# Designing a minibinder against a MerR family transcriptional regulator

The target is a MerR family regulator from Pseudomonadota, or possibly one domain of it: MQIGEISQRCGITVRMLRFYEAEGLLQPHRTGSGYRDYSEADLEEAKRIKQLADAGLTVEAMHDLLPCIISPKPTFHPCDRLRARLEGEVAKLDQRLADMERSRSQIVGYLADLPVDTLVPMSQD

The starting binder is an 86-residue helical protein: MSEFERKTEELLRRAERALAEGDPDRVFNILFAIIFYLLEQGEPEVFREMLREFEEADRSGEEEPEEELAERFYRRLKRKLEEIAA

Structure prediction before any mutation:
Amino acid sequence: MQIGEISQRCGITVRMLRFYEAEGLLQPHRTGSGYRDYSEADLEEAKRIKQLADAGLTVEAMHDLLPCIISPKPTFHPCDRLRARLEGEVAKLDQRLADMERSRSQIVGYLADLPVDTLVPMSQD
Amino acid sequence: MSEFERKTEELLRRAERALAEGDPDRVFNILFAIIFYLLEQGEPEVFREMLREFEEADRSGEEEPEEELAERFYRRLKRKLEEIAA
Repeated sequence: MQIGEISQRCGITVRMLRFYEAEGLLQPHRTGSGYRDYSEADLEEAKRIKQLADAGLTVEAMHDLLPCIISPKPTFHPCDRLRARLEGEVAKLDQRLADMERSRSQIVGYLADLPVDTLVPMSQD
Repeated sequence: MSEFERKTEELLRRAERALAEGDPDRVFNILFAIIFYLLEQGEPEVFREMLREFEEADRSGEEEPEEELAERFYRRLKRKLEEIAA
């Protein structure tokens, strides 16, 4: 399939697909006339790249993970490098969640410390 | 000078050079590299926002010249980086 069709089917823009090719994450075949010819396997890979990007993985992380994930088996055995990378990404997300929870708790505390009668000047009307 | 500011300034300078050379494909590749760098720095909302804007331009079927689109995205991302730094 041509780049316009794969773009529509995976929800990645043509320019972003070219960026992923430039970064070495996608390697479509070229026809004898030089056009990019994407296979169904390329479509599956593009969908995986989009999922990883949406989950917050960087291009560098994708380079480490994709060789382990792009196994043709749906129930593949991840390599030790894949497991360690995924555990690391979970740890980063857990830290961000903890920071957000701490910030939320601080604001809730400030709100609880505000007396209602000191914030209602309309009673003076 | 933070490492974040030094890296983004370097990449923005490379994008400006690519704009001046009339190479919109290189501009876009540099802009996407900046977006993924921001994702690494914990700014996933900027990543989604820029992708959404890019997809909307493709869907609208606008016949905007590539150099003008590249410059518009450059200015958009530069402004966003200034907002984050503030």

The site combines a hydrophobic patch on the target (Met16, Phe19, Tyr20, Val59, Met62) with its basic Arg15 and Arg18 and its Gly56–Thr58 loop. The binder approaches mainly with helices 2 and 3. All structures and binding effects here are computed, not measured.

Each mutant is built on the best design so far, called the template, and compared with it. Changes always refer to binder residues.

## 1. Asp25Ile + Phe28Leu + Glu40Leu + Glu55Tyr

This mutant is a predicted regression from the template, with no reliable docking arrangement. In the template, Asp25 forms a salt bridge with target Arg18, while Phe28, Glu40 and Glu55 rest against target Arg15, Thr58 and Thr13, respectively. Isoleucine cannot make that bridge, but any of the changes could contribute.

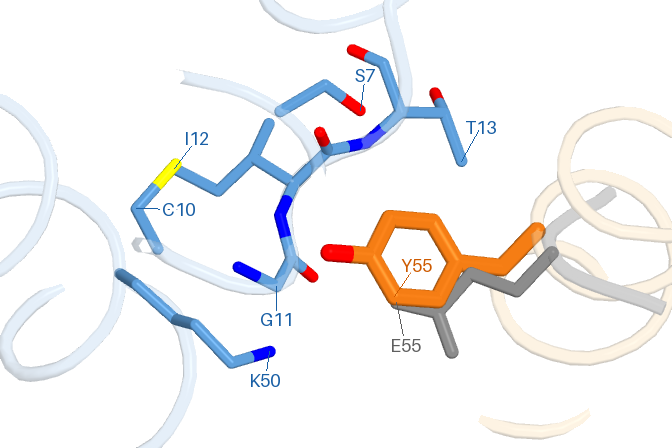
Glu55Tyr overlaid on the template's pose near target Thr13 and Lys50, with the old side chain gray, the new one orange and target residues blue. Dashes in these pictures mark polar contacts in a single prediction; the text goes by what most predictions agree on, which may be fewer bonds.

## 2. Asn29Phe + Phe36Asp + Glu55Asp + Glu66Ala

This form is predicted to perform worse than the template, and its placement is uncertain. Phe36, on helix 2, lies against the hydrophobic patch, where burying aspartate would probably be costly. The mutant also removes Glu66's salt bridge to target Arg15 and alters the residues touching target Phe19 and Thr13, so no single cause is established.

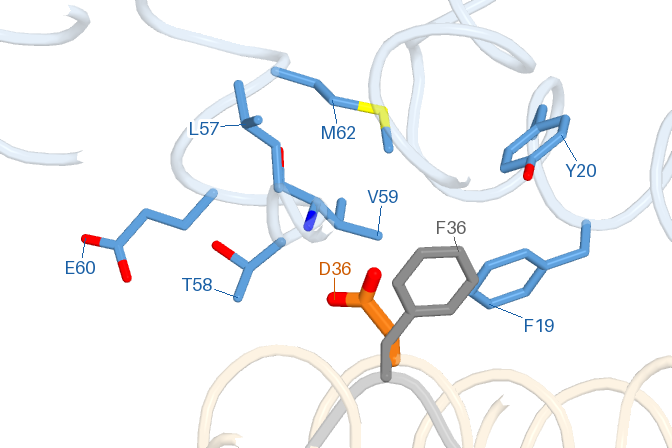
Phe36Asp overlaid on the template's pose among target Phe19, Tyr20, Val59 and Met62.

## 3. Leu39Arg + Pro44Glu

Following these changes, the target is expected to be bound better. Leu39 simply lay against the target's loop. Arg39 keeps contact there and adds hydrogen bonds to the backbone of target Ala53 and Leu57, a natural role for a guanidinium group. On helix 3, Glu44 forms a salt bridge with target Arg96, which proline only grazed.

Either change may account for the gain, which comes despite binder Phe36 losing target Tyr20 and binder Phe47 losing target Ala53. This mutant becomes the template.

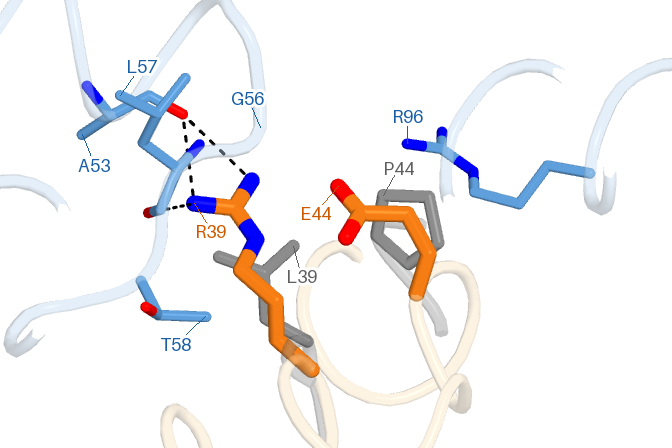
Leu39Arg and Pro44Glu with target Ala53, Leu57 and Arg96.

## 4. Phe36Trp

Predicted binding after Phe36Trp is stronger. Phenylalanine touches target Met16, Phe19, Val59 and Met62. Tryptophan gives up Met16 in this model, keeps the others and reaches Tyr20, Ala53 and Thr58. The broader indole ring appears to fill the patch more completely, and it is carried forward.

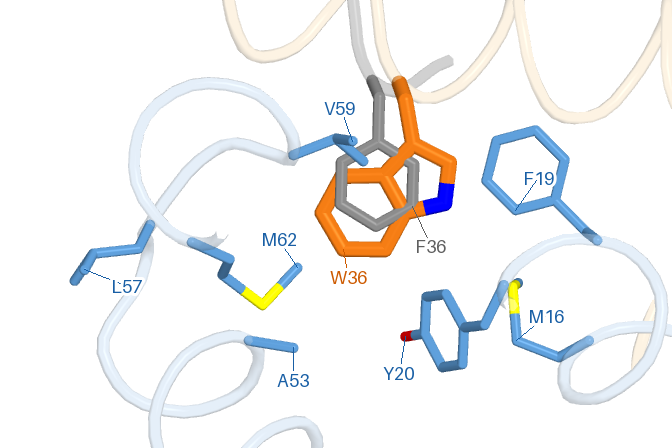
Phe36Trp among target Met16, Phe19, Tyr20, Val59 and Met62.

## 5. Asp58Glu

The prediction for Asp58Glu is essentially no change from the template. Both acids, on helix 3, form a salt bridge with target Arg15. The longer glutamate also touches target Thr13 and hydrogen-bonds to the backbone of Val14, yet these additions bring no clear advantage. The template keeps Asp58.

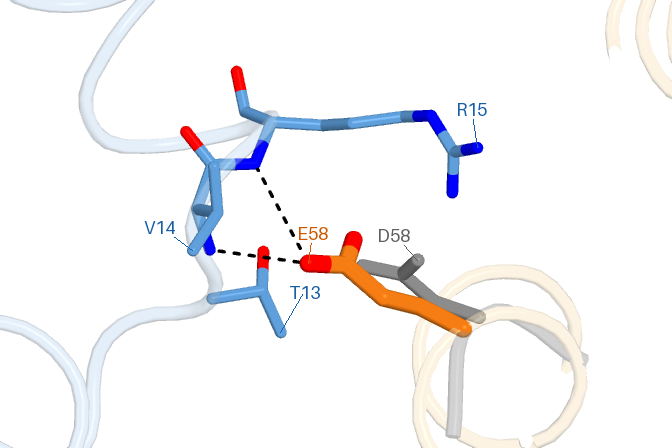
Asp58Glu beside target Thr13, Val14 and Arg15.

## 6. Asn29Ala + Glu44Arg

This form performs far worse in the prediction, which finds no dependable pose. In the current template, Asn29 only brushes target Arg18, Phe19 and Ala22, and Glu44 no longer holds a steady contact. Arg44 might repel target Arg96, but the contacts do not explain so large a loss.

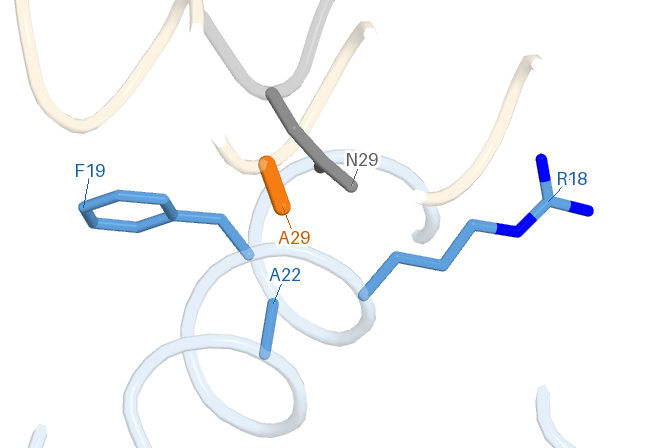
Asn29Ala near target Arg18, Phe19 and Ala22.

## 7. Asp58Gln + Glu66Trp

With these changes, the target is expected to be bound far less well, and no convincing complex emerges. Asp58 and Glu66, the latter on helix 4, both form salt bridges with target Arg15. Neutralizing both probably leaves that arginine without charge partners, although tryptophan's bulk may also matter.

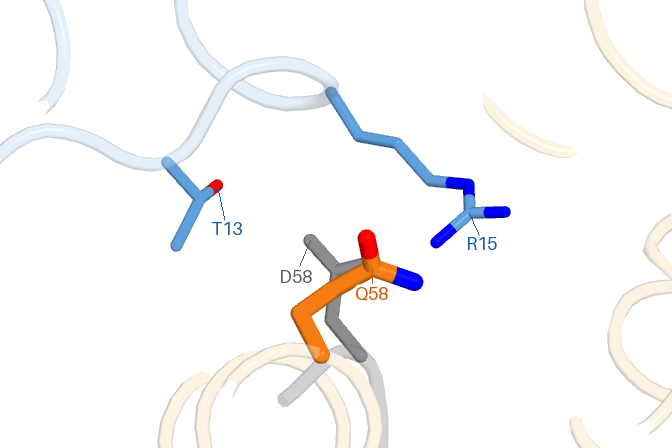
Asp58Gln overlaid on the template's pose beside target Thr13 and Arg15.

## 8. Glu40His + Glu66Asp

Modelled binding of this mutant is weaker. Histidine replaces a like-charge encounter with target Glu60 by a hydrogen bond and rests against target Thr58. The shorter Asp66 retains the salt bridge to target Arg15. These contacts look favorable and leave the decline unexplained.

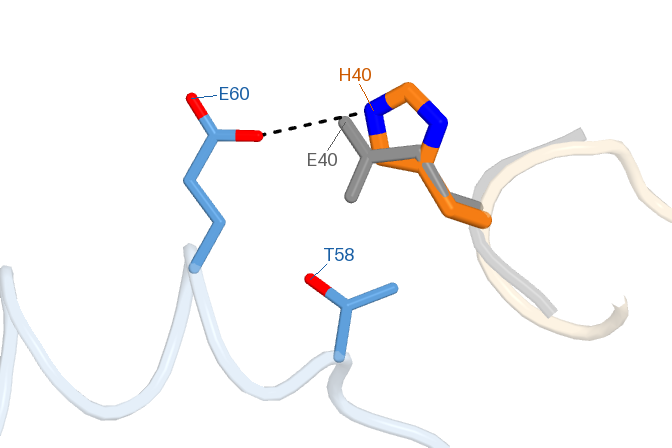
Glu40His beside target Thr58 and Glu60.

## 9. Trp36Met

Trp36Met is a large predicted regression, leaving the binder without a well-defined position. Methionine is hydrophobic but slender and flexible. It presumably cannot replace the broad, rigid surface that tryptophan spreads from target Phe19 to Met62.

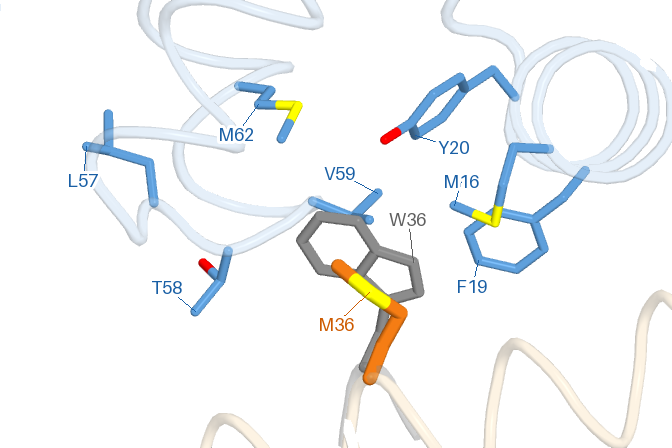
Trp36Met among target Phe19, Tyr20, Val59 and Met62.

## 10. Glu44Gln + Arg48Gln

This form is computed to perform far worse and cannot be placed reliably. Glu44 has no persistent target partner, and Arg48 sits near the similarly charged target Arg96, so direct contacts offer no explanation. Both poorly faring mutants at position 44 remove its negative charge, but neither does so in isolation.

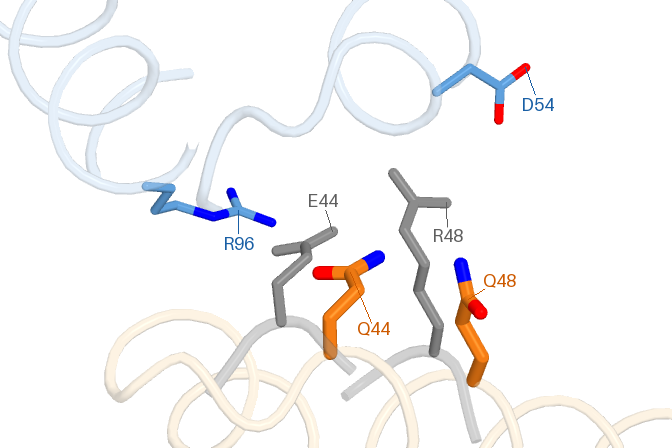
Glu44Gln and Arg48Gln near target Asp54 and Arg96.

## 11. Phe28Val + Ala33Glu + Asp58Glu + Arg79Glu

Following these changes, the target should be bound better, according to the prediction. Val28 preserves phenylalanine's contact with target Arg15. Glu33 lies against target Phe19, which alanine hardly reached, though it also approaches target Glu23. Glu58 keeps the Arg15 salt bridge, touches target Thr13 and accepts backbone hydrogen bonds from Val14 and Arg15, as carboxylates often do at the start of a helix. Position 79 has no steady contact before or after.

Elsewhere, binder Trp36 gains target Met16, and binder Leu69 meets target Arg15. Asp58Glu alone made little difference, so the benefit may lie in the other changes or in the combination. All four enter the template.

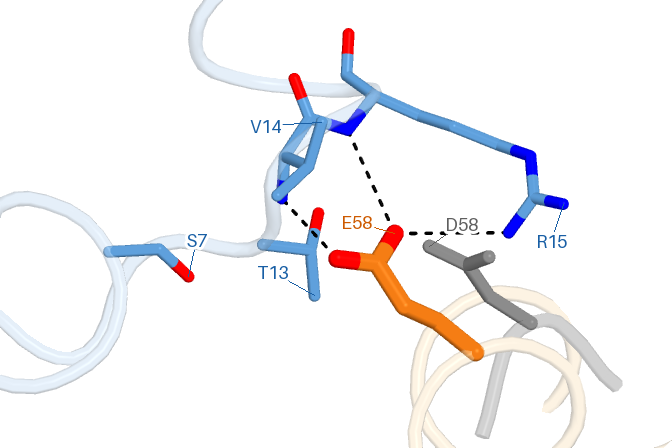
Asp58Glu with target Thr13, Val14 and Arg15.

## 12. Asp25Glu + Arg39Lys

Predicted binding after this pair is weaker. Glu25 still touches target Arg18, but its salt bridge moves to target Arg36. Lys39 stays against target Gly56 and Thr58 while losing arginine's backbone hydrogen bonds, and binder Trp36 loses target Met16. Positive charge alone may not suffice at position 39, though the change at 25 could also be responsible.

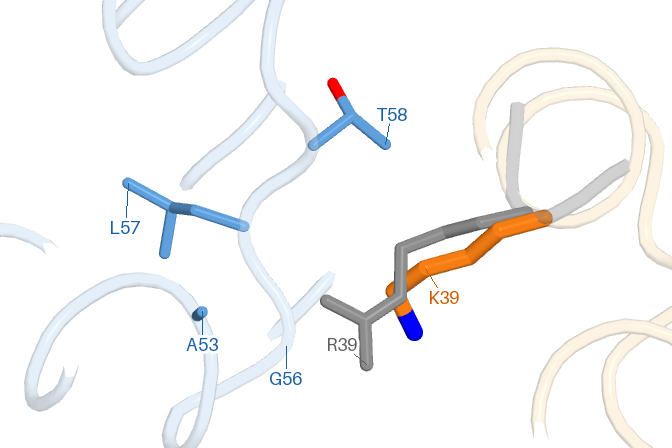
Arg39Lys beside target Ala53, Gly56, Leu57 and Thr58.

## 13. Trp36Leu

The models show a large regression for Trp36Leu, with no trustworthy binding mode. Leucine, like methionine, is nonpolar but probably covers too little of the patch. The series at this position suggests a need for a large aromatic surface.

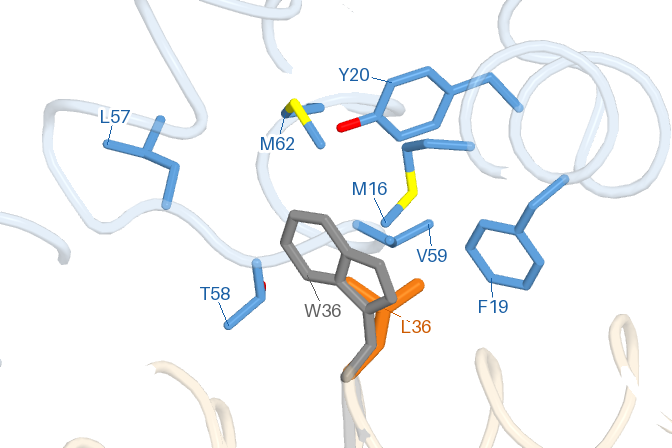
Trp36Leu overlaid on the template's pose among target Met16, Phe19, Tyr20 and Met62.

## 14. Glu33Ile

The Glu33Ile form is predicted to perform on a par with the template. Isoleucine removes the like-charge pairing with target Glu23 but only skims target Phe19, which binder Asn29 also ceases to pack against. Relief of repulsion may offset the looser packing. Glu33 stays.

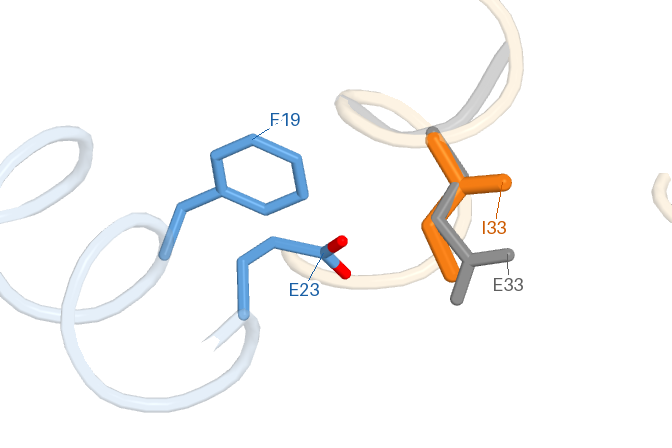
Glu33Ile beside target Phe19 and Glu23.

## 15. Glu58Pro

Following Glu58Pro, the target is expected to be bound far more poorly, and the pose becomes uncertain. Proline can supply neither the salt bridge to target Arg15 nor the side-chain hydrogen bonds to the target's backbone. It may also distort helix 3.

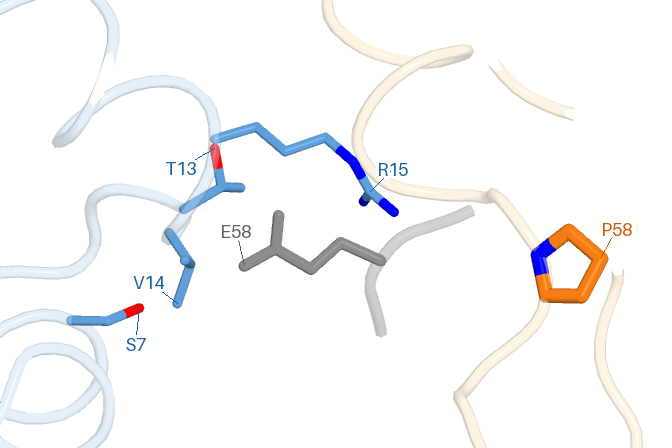
Glu58Pro overlaid on the template's pose near target Thr13, Val14 and Arg15.

## 16. Leu51His

Computed binding after Leu51His is much weaker. Leucine, on helix 3, packs against target Met16, whereas the more polar histidine makes only glancing contact. Binder Asn29 and Glu33 also lose target Phe19, and binder Glu40 loses target Thr58. A new hydrogen bond from binder Glu58 to target Thr13 does not appear to compensate for this wider loosening.

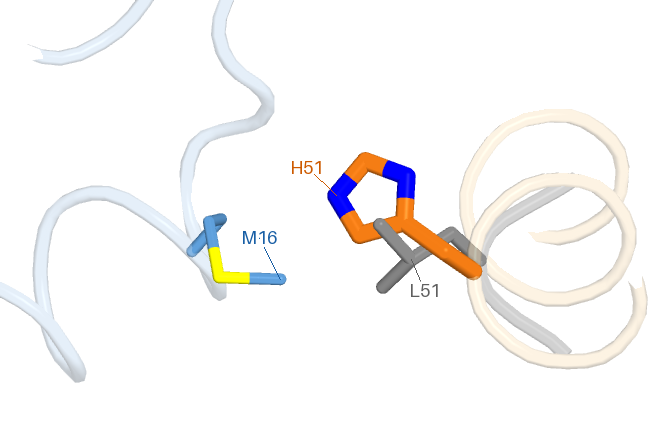
Leu51His beside target Met16.

## The final design

The best design is mutant 11, which has a confidently modelled interface and is predicted to bind far better than the starting protein. It carries Phe28Val + Ala33Glu + Phe36Trp + Leu39Arg + Pro44Glu + Asp58Glu + Arg79Glu.

Its sequence is: MSEFERKTEELLRRAERALAEGDPDRVVNILFEIIWYLREQGEEEVFREMLREFEEAERSGEEEPEEELAERFYRRLKEKLEEIAA

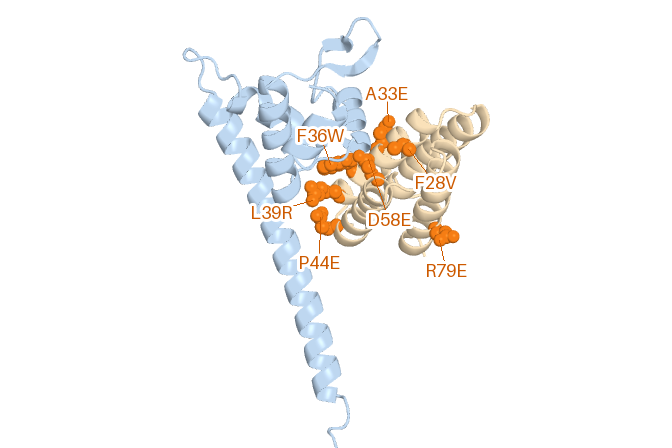
The final complex, with the target pale blue, the binder pale orange and side chains that differ from the start as orange spheres.

## What the target wants from a binder

The predictions favor a large aromatic residue on the target's hydrophobic patch. Tryptophan at binder position 36 fares best, supported by Phe32 against target Met16 and Phe19 and by nonpolar Leu51 against Met16. Methionine or leucine at 36 and histidine at 51 are strongly disfavored.

Around this core, the models favor acids facing the target's arginines: aspartate or glutamate at 58 and Glu66 toward Arg15, and Asp25 toward Arg18. Arg39 offers hydrogen bonds to the target's backbone at Ala53 and Leu57, and Glu44 is worth retaining despite its unsteady contact. The evidence for positions 25, 39, 44 and 66 comes only from combined changes. Position 33 accepts either glutamate or isoleucine. Avoid proline at 58, and avoid stripping the negative charge from around target Arg15.